A tyrosine on a strand of the YbhB/YbcL family Raf kinase inhibitor-like protein from Lacticaseibacillus marked the binding site, alongside a helix and a partly charged loop. The binder was a nanobody, numbered sequentially along its chain. All structures and binding outcomes here were computed, and none was measured in an assay.

Target: MSSLLVSSPDFRDGHTMRYANSAWGGDQSPEIHVMGIPARTATMAVTMVDADVLGHRTLPHWVIWNIDPRDRIPSHILPGAHVNEIAGAIQGDVLGRHGYRGPKPTWLRRVTHHYVFTVYALDTRLPLPSGASYHDFMRSIHGHVLRYGSLTGLFSPANK

Starting nanobody: QVQLVESGGSLVQPGGSLRLSCAASGRTDDIFGVGWFRQAPGKEREFVAAIDLFLGDTNYADSAKGRFTLSRDNTKNTVYLQMNSLKPDDTAVYYCAASDIVTLSTRPSQKRYWGQGTQVTVSS

Co-folded model of the target and the binder:
Amino acid sequence: MSSLLVSSPDFRDGHTMRYANSAWGGDQSPEIHVMGIPARTATMAVTMVDADVLGHRTLPHWVIWNIDPRDRIPSHILPGAHVNEIAGAIQGDVLGRHGYRGPKPTWLRRVTHHYVFTVYALDTRLPLPSGASYHDFMRSIHGHVLRYGSLTGLFSPANK
Amino acid sequence: QVQLVESGGSLVQPGGSLRLSCAASGRTDDIFGVGWFRQAPGKEREFVAAIDLFLGDTNYADSAKGRFTLSRDNTKNTVYLQMNSLKPDDTAVYYCAASDIVTLSTRPSQKRYWGQGTQVTVSS
């Protein structure tokens, strides 16, 4: 099979994320479960993006890399370039923070937005510094992706 | 900034074949997925096919499966749609679209860049 199977106990694929995962609930990253990790995987990474920003733009909300292979990524990974919960893992700078930024229920986000979490299985450890952007991360993994999979969460002000 | 240019659309007889091209230029290292969509007169734009630029995995609409094939030439920053066994129902403007997330998504809203379209006409 050519994809990772990605799920979360916090929400079902294509369904509403928990309040706790939002900016109002404290920006708590969801617990992520991963199946189908190739045996030769050196590291894993996760991105989360808002795919529904004005003008069909992508807005990154989370980038974390150099996760040693594992089938469970714990919830509520704390802000910081270095991740205490996962030794060796690094969080990139998104929206002015090294860490997960949840959906922000504001009047500017009145419609339902799709938040796409993508998990990558990589054949290498990335030498990428914590100041790297989402696009720097995406360019750095080209040629190194063994497998990937995604999980989509929904959020809107009406979901309170 | 990425520009996408489609080519290869023409008039063909039913049962014929065409090869569409989507050539990308500009910051092409910011694209991670490419898709094809089509729009017939009076109809909504519909998904045809997508390919991811990391693994080359593909996703096809039911109407395209078995008849259409995606491929790519990384040296030319070009994705191809080979269309075989064409039917009058395939008549449409075909659009290339690209995303800055890796996705095989059928959703137009997840595509950041769009080409101008190329007309395909299958006369009965």

Round 1 paired F32V with Q110V. Binder Phe32, in CDR1, had rested on target Met138, and binder Gln110, in CDR3, on target Ala51. When the pair was modeled, the complex was greatly destabilized relative to the start. No reliable pose emerged. The shorter valines may have lost both contacts, but their effects could not be separated.

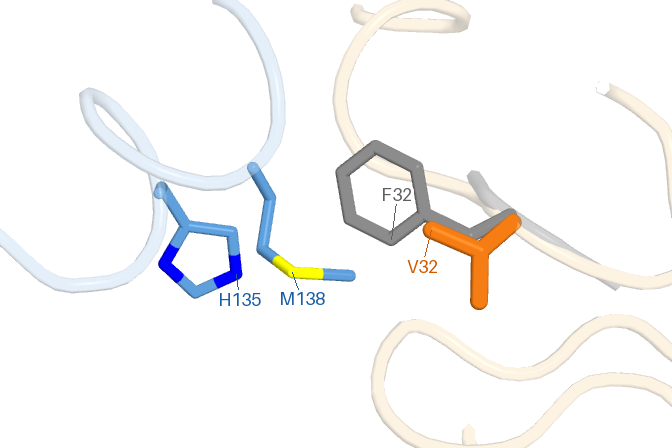
F32V overlaid on the earlier pose near target His135 and Met138, with the old side chain gray, the new one orange and target residues blue. In every panel, a dashed line is a polar contact in that particular model; some don't hold up in repeat predictions, and the text doesn't count them.

Round 2 tested R27A in CDR1, where the arginine had sat close to the like-charged target Arg139. Carrying it, the binder was impaired in predicted binding relative to the current lead. It could not be placed with confidence. Removing a repulsion might have been expected to help, so the contacts did not explain this result.

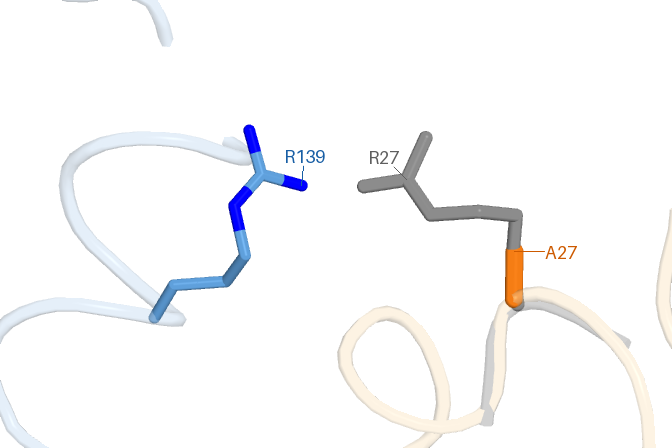
R27A beside target Arg139.

Round 3 introduced D100L in CDR3. The aspartate had hydrogen-bonded to target Thr58 and His135, and through its backbone to Tyr134. What the mutation produced was much weaker predicted binding. The pose became uncertain, probably because a leucine side chain cannot accept hydrogen bonds from these polar neighbors.

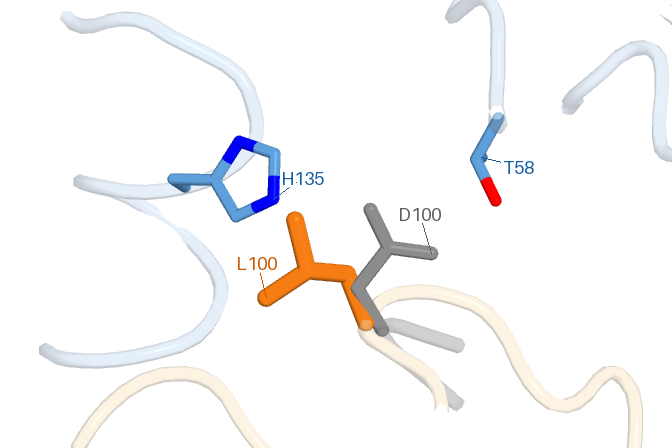
D100L overlaid on the earlier pose, with target Thr58 and His135.

Round 4 combined L55Y and R107G. Binder Leu55, in CDR2, had lain along target Val145 through Tyr148, while binder Arg107, in CDR3, had formed a salt bridge with target Asp52 and a hydrogen bond to His114. The modeled complex appeared far less stable than the current lead. There was no dependable pose to inspect. Crowding by tyrosine or loss of the arginine's polar contacts could have been responsible.

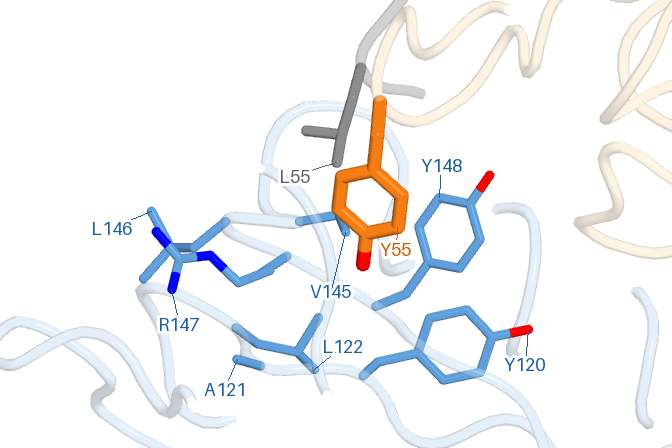
L55Y overlaid on the earlier pose, along target Val145 to Tyr148.

Round 5 made D52T and I101W. The binder's Asp52 had hydrogen-bonded to target Tyr148, and its Ile101 had nestled against target Val49 and Thr58. Modeling both mutations left the complex severely destabilized. The binder found no clear position. Tryptophan may have been too bulky, or threonine a poorer partner for the tyrosine.

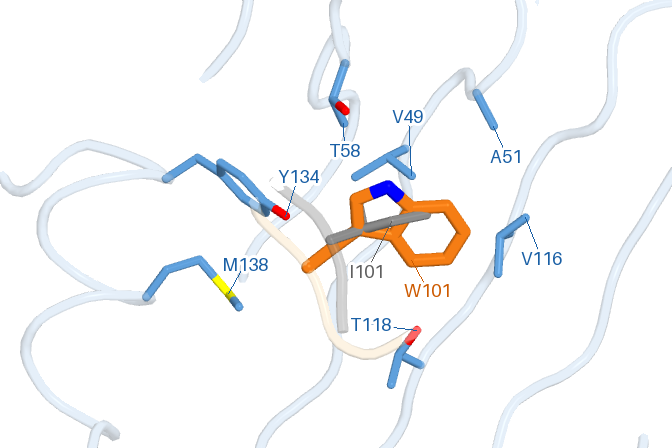
I101W among target Val49, Ala51, Thr58 and Tyr134.

Round 6 tried R112N in CDR3, where the arginine had only grazed target His56, Arg57 and His135. The binder was essentially unchanged in predicted binding, and the start remained the current lead. Asn112 leaned on target His56 and hydrogen-bonded to Thr58, but binder Ser109 lost its hydrogen bond to target Asp52. The gains and the loss may have canceled.

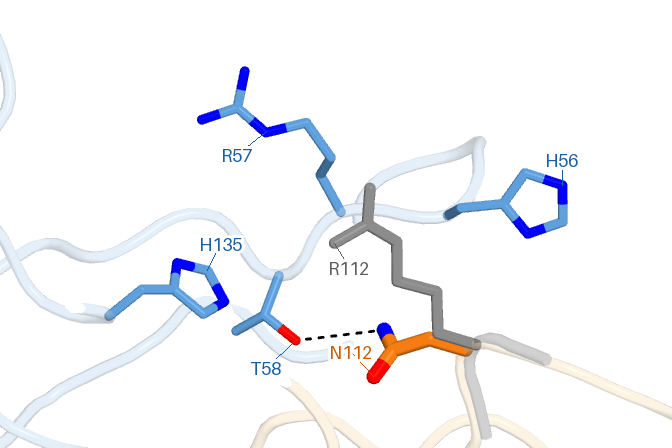
R112N with target His56, Arg57, Thr58 and His135.

Round 7 applied T103I to a CDR3 threonine that had no persistent target contact. It produced tighter predicted binding and became the current lead. Ile103 packed against target Tyr148, suggesting that a larger nonpolar side chain suited the aromatic ring. Elsewhere, binder Phe32 reached target His142, while binder Val102, Arg107 and Ser109 each gave up an interaction.

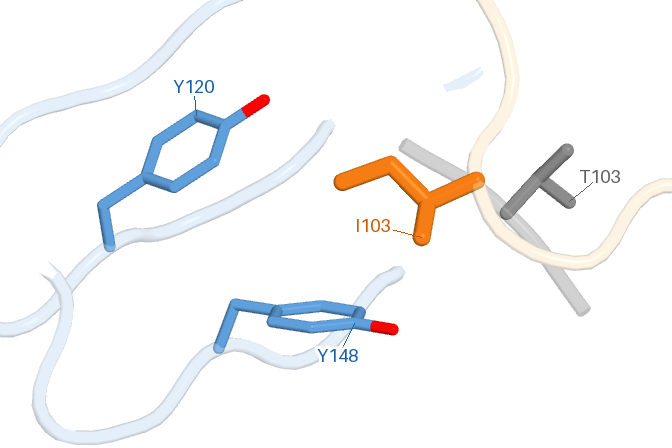
T103I beside target Tyr120 and Tyr148.

Round 8 added G33S and R112H to that design. Binder Gly33 had made no lasting contact, and Arg112 had brushed target His56 and His135. The modeled complex appeared far more stable than the current lead, and both mutations were kept. Ser33 still had no steady partner, whereas His112 made a backbone hydrogen bond to target His56. Binder Asp30 gained a salt bridge with target Arg57, and binder Asp100 packed against that arginine and bonded to the backbone of target Thr58. A better fit against this target loop was the likely reason, though neither mutation was tested alone.

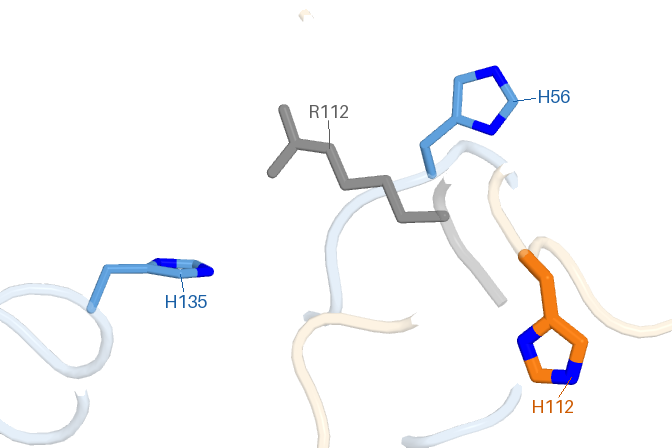
R112H with target His56 and His135.

Round 9 examined D100E. The aspartate had been seated against target Arg57, Thr58 and His135, hydrogen-bonding to the last two. When glutamate was modeled there, the complex was destabilized. Glu100 still bonded to target Thr58, Tyr134 and His135 but no longer lay against Arg57, which also lost its salt bridge to binder Asp30. With the charge preserved, the extra length probably disturbed the fit.

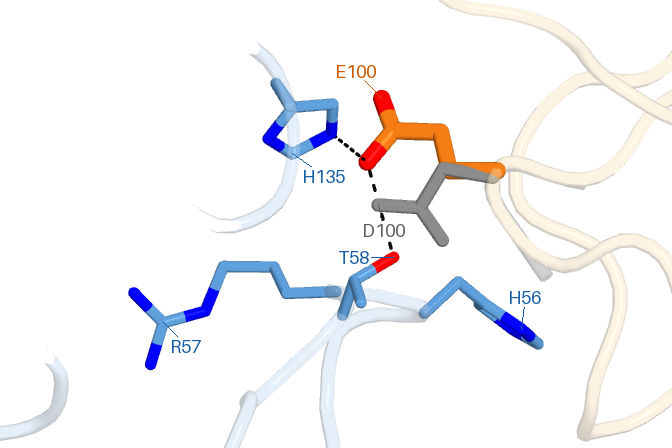
D100E among target His56, Arg57, Thr58 and His135.

Round 10 tested F54I in CDR2, where the ring had covered target Met138, Ile141, His142 and Val145. Relative to the current lead, the binder was impaired in predicted binding. Ile54 retained only Val145, and binder Leu55 lost touch with target Leu146. The smaller, branched side chain apparently could not span this largely nonpolar patch.

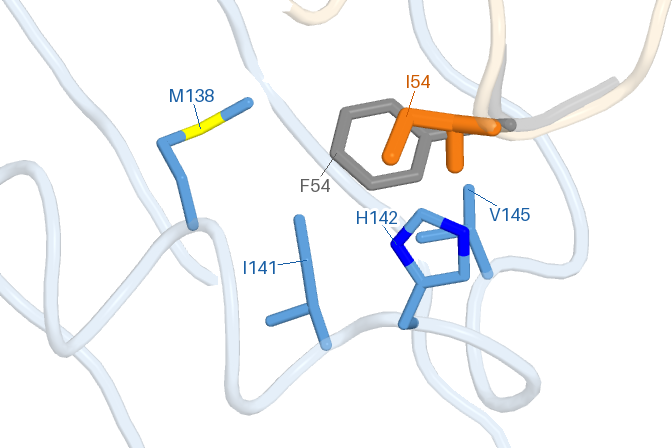
F54I facing target Met138, Ile141, His142 and Val145.

Round 11 joined D29N with Q110D. Binder Asp29 had rested against target Arg139, and binder Gln110 had skimmed target Ala51 and Asp52. Together the mutations produced much weaker predicted binding. No trustworthy pose was obtained. A new carboxylate near target Asp52 could have been repelled, and the loss of charge beside Arg139 might also have contributed.

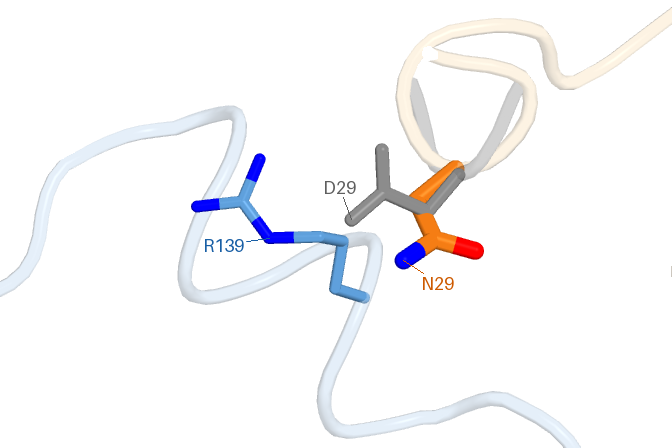
D29N overlaid on the earlier pose, beside target Arg139.

Round 12 made D57M in CDR2, where the aspartate had only just reached target Tyr148. The modeled complex appeared more stable than the current lead, so the mutation was carried forward. Met57 lay against target Met1 and Tyr148, and binder Asp29 regained a salt bridge with target Arg139. The long, flexible side chain probably extended the nonpolar cover around the tyrosine.

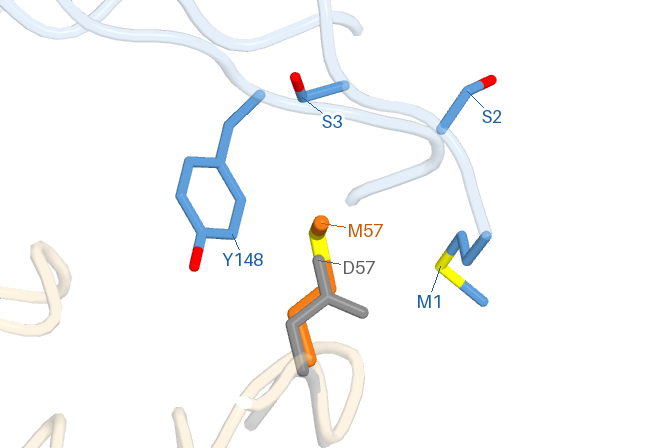
D57M near target Met1, Ser2, Ser3 and Tyr148.

Round 13 tried S33A, at a binder serine with no consistent target contact. When it was modeled, the complex was about as stable as before, and serine stayed. Ala33 also lacked a steady partner, while contacts elsewhere came and went. The serine hydroxyl therefore seemed dispensable.

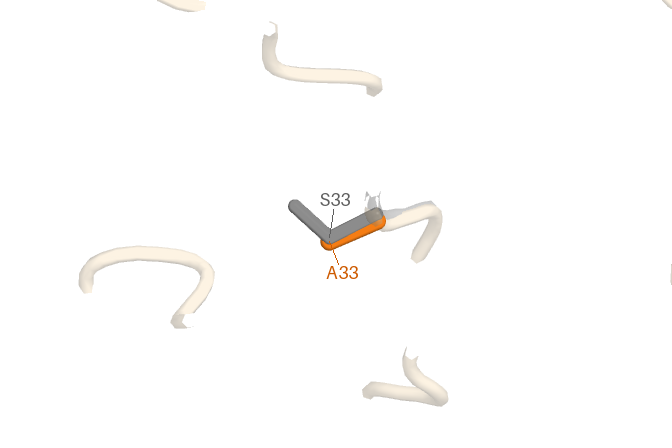
S33A, with no target residue near enough to draw.

Round 14 combined D100L with H112N. Binder Asp100 had bridged the target's loop and helix through Thr58 and His135, and binder His112 had lain across target His56 to Thr58. The binder was greatly impaired in predicted binding. Its pose shifted, both new residues made only glancing contact, and binder Asp30 lost its salt bridges to target Arg57 and Arg139. Round 3 suggested that leucine could account for much of this, although the asparagine's share was unknown.

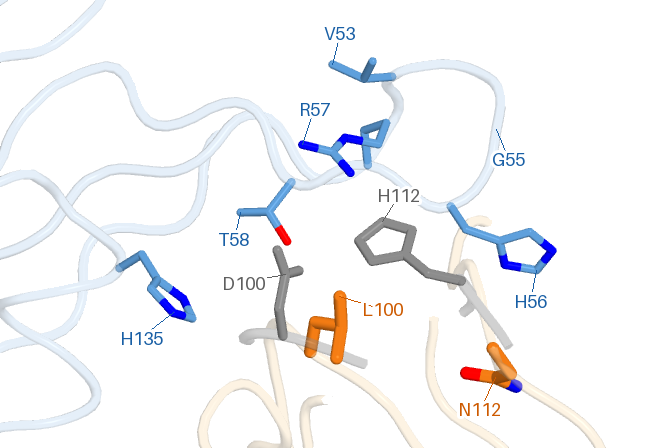
D100L and H112N near target His56, Arg57, Thr58 and His135.

Round 15 paired V102P with R107D. Binder Val102 had touched target Tyr120 and Tyr148, and binder Arg107 had packed against and hydrogen-bonded to target His114. What the pair produced was far weaker predicted binding. Pro102 kept both tyrosine contacts and added a backbone hydrogen bond to Tyr148, while Asp107 had no stable partner. The charge reversal near target Asp52 looked the likelier cause, but proline could also have strained CDR3.

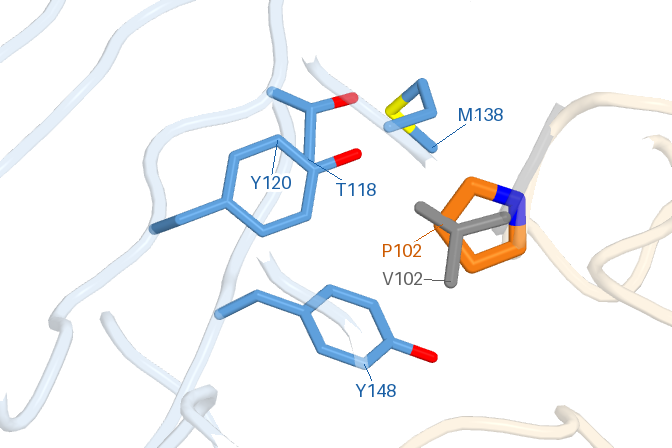
V102P among target Thr118, Tyr120, Met138 and Tyr148.

Round 16 introduced L55Q, where the leucine had followed target Val145, Leu146, Arg147 and Tyr148. The modeled complex appeared less stable than the current lead. Gln55 hydrogen-bonded to the backbone of target Leu146 but packed only against Val145. The new bond apparently did not repay the lost nonpolar contact.

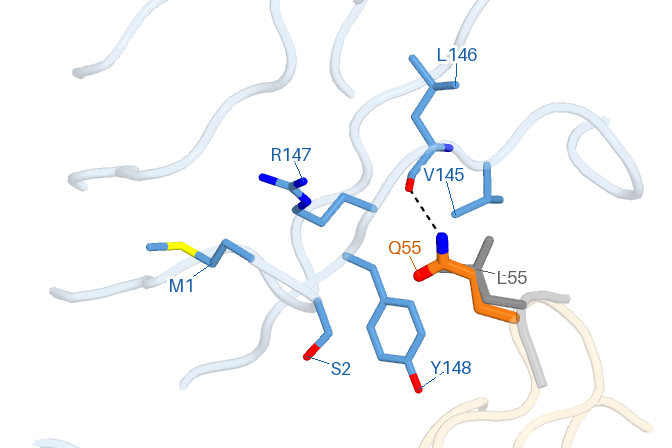
L55Q along target Val145 to Tyr148.

Round 17 tested D29W, where the aspartate had formed a salt bridge with target Arg139. When it was modeled, the stability of the complex was essentially unaffected, and the current lead stood. Trp29 lay against Arg139, and binder Asp30 gained contact with target His135. Either packing made up for the salt bridge, or that bridge had contributed little.

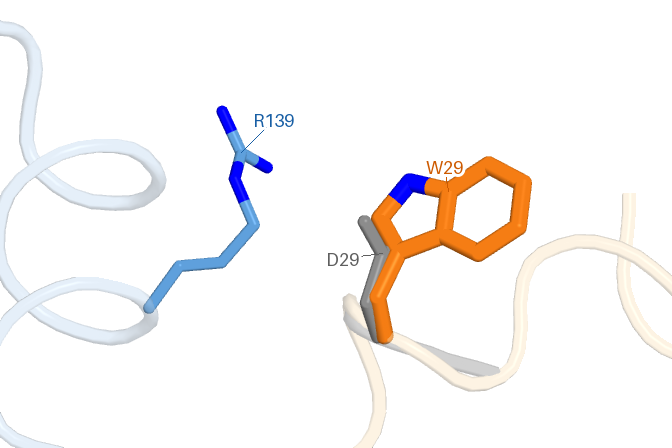
D29W beside target Arg139.

The best design overall came from round 12. It carried G33S, D57M, T103I and R112H, had a confidently modeled interface, and was predicted to bind far better than the start.

Final nanobody: QVQLVESGGSLVQPGGSLRLSCAASGRTDDIFSVGWFRQAPGKEREFVAAIDLFLGMTNYADSAKGRFTLSRDNTKNTVYLQMNSLKPDDTAVYYCAASDIVILSTRPSQKHYWGQGTQVTVSS

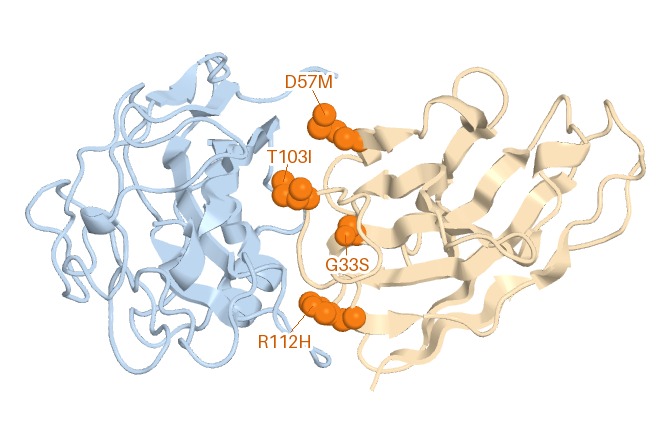
The whole final complex, with the target pale blue, the binder pale orange and side chains that differ from the start as orange spheres.

The predictions favored nonpolar cover around target Tyr148, supplied by binder Leu55, Met57, Val102 and Ile103, with the broad ring of binder Phe54 against the neighboring helix. On the polar side, they favored a short carboxylate at binder position 100, and the best design placed His112 along the target's His56 loop, Asp30 between target Arg57 and Arg139, and Arg107 against target His114. Binder Arg27 was preferred to alanine for unclear reasons, whereas position 29 tolerated tryptophan and position 33 alanine.

The predictions disfavored leucine or glutamate at binder position 100, isoleucine in place of the ring at 54, and polar glutamine at 55. With less certainty, since these mutations came in pairs, they also argued against bulky aromatics at 55 or 101, removing the arginine at 107, and placing acidic side chains near target Asp52.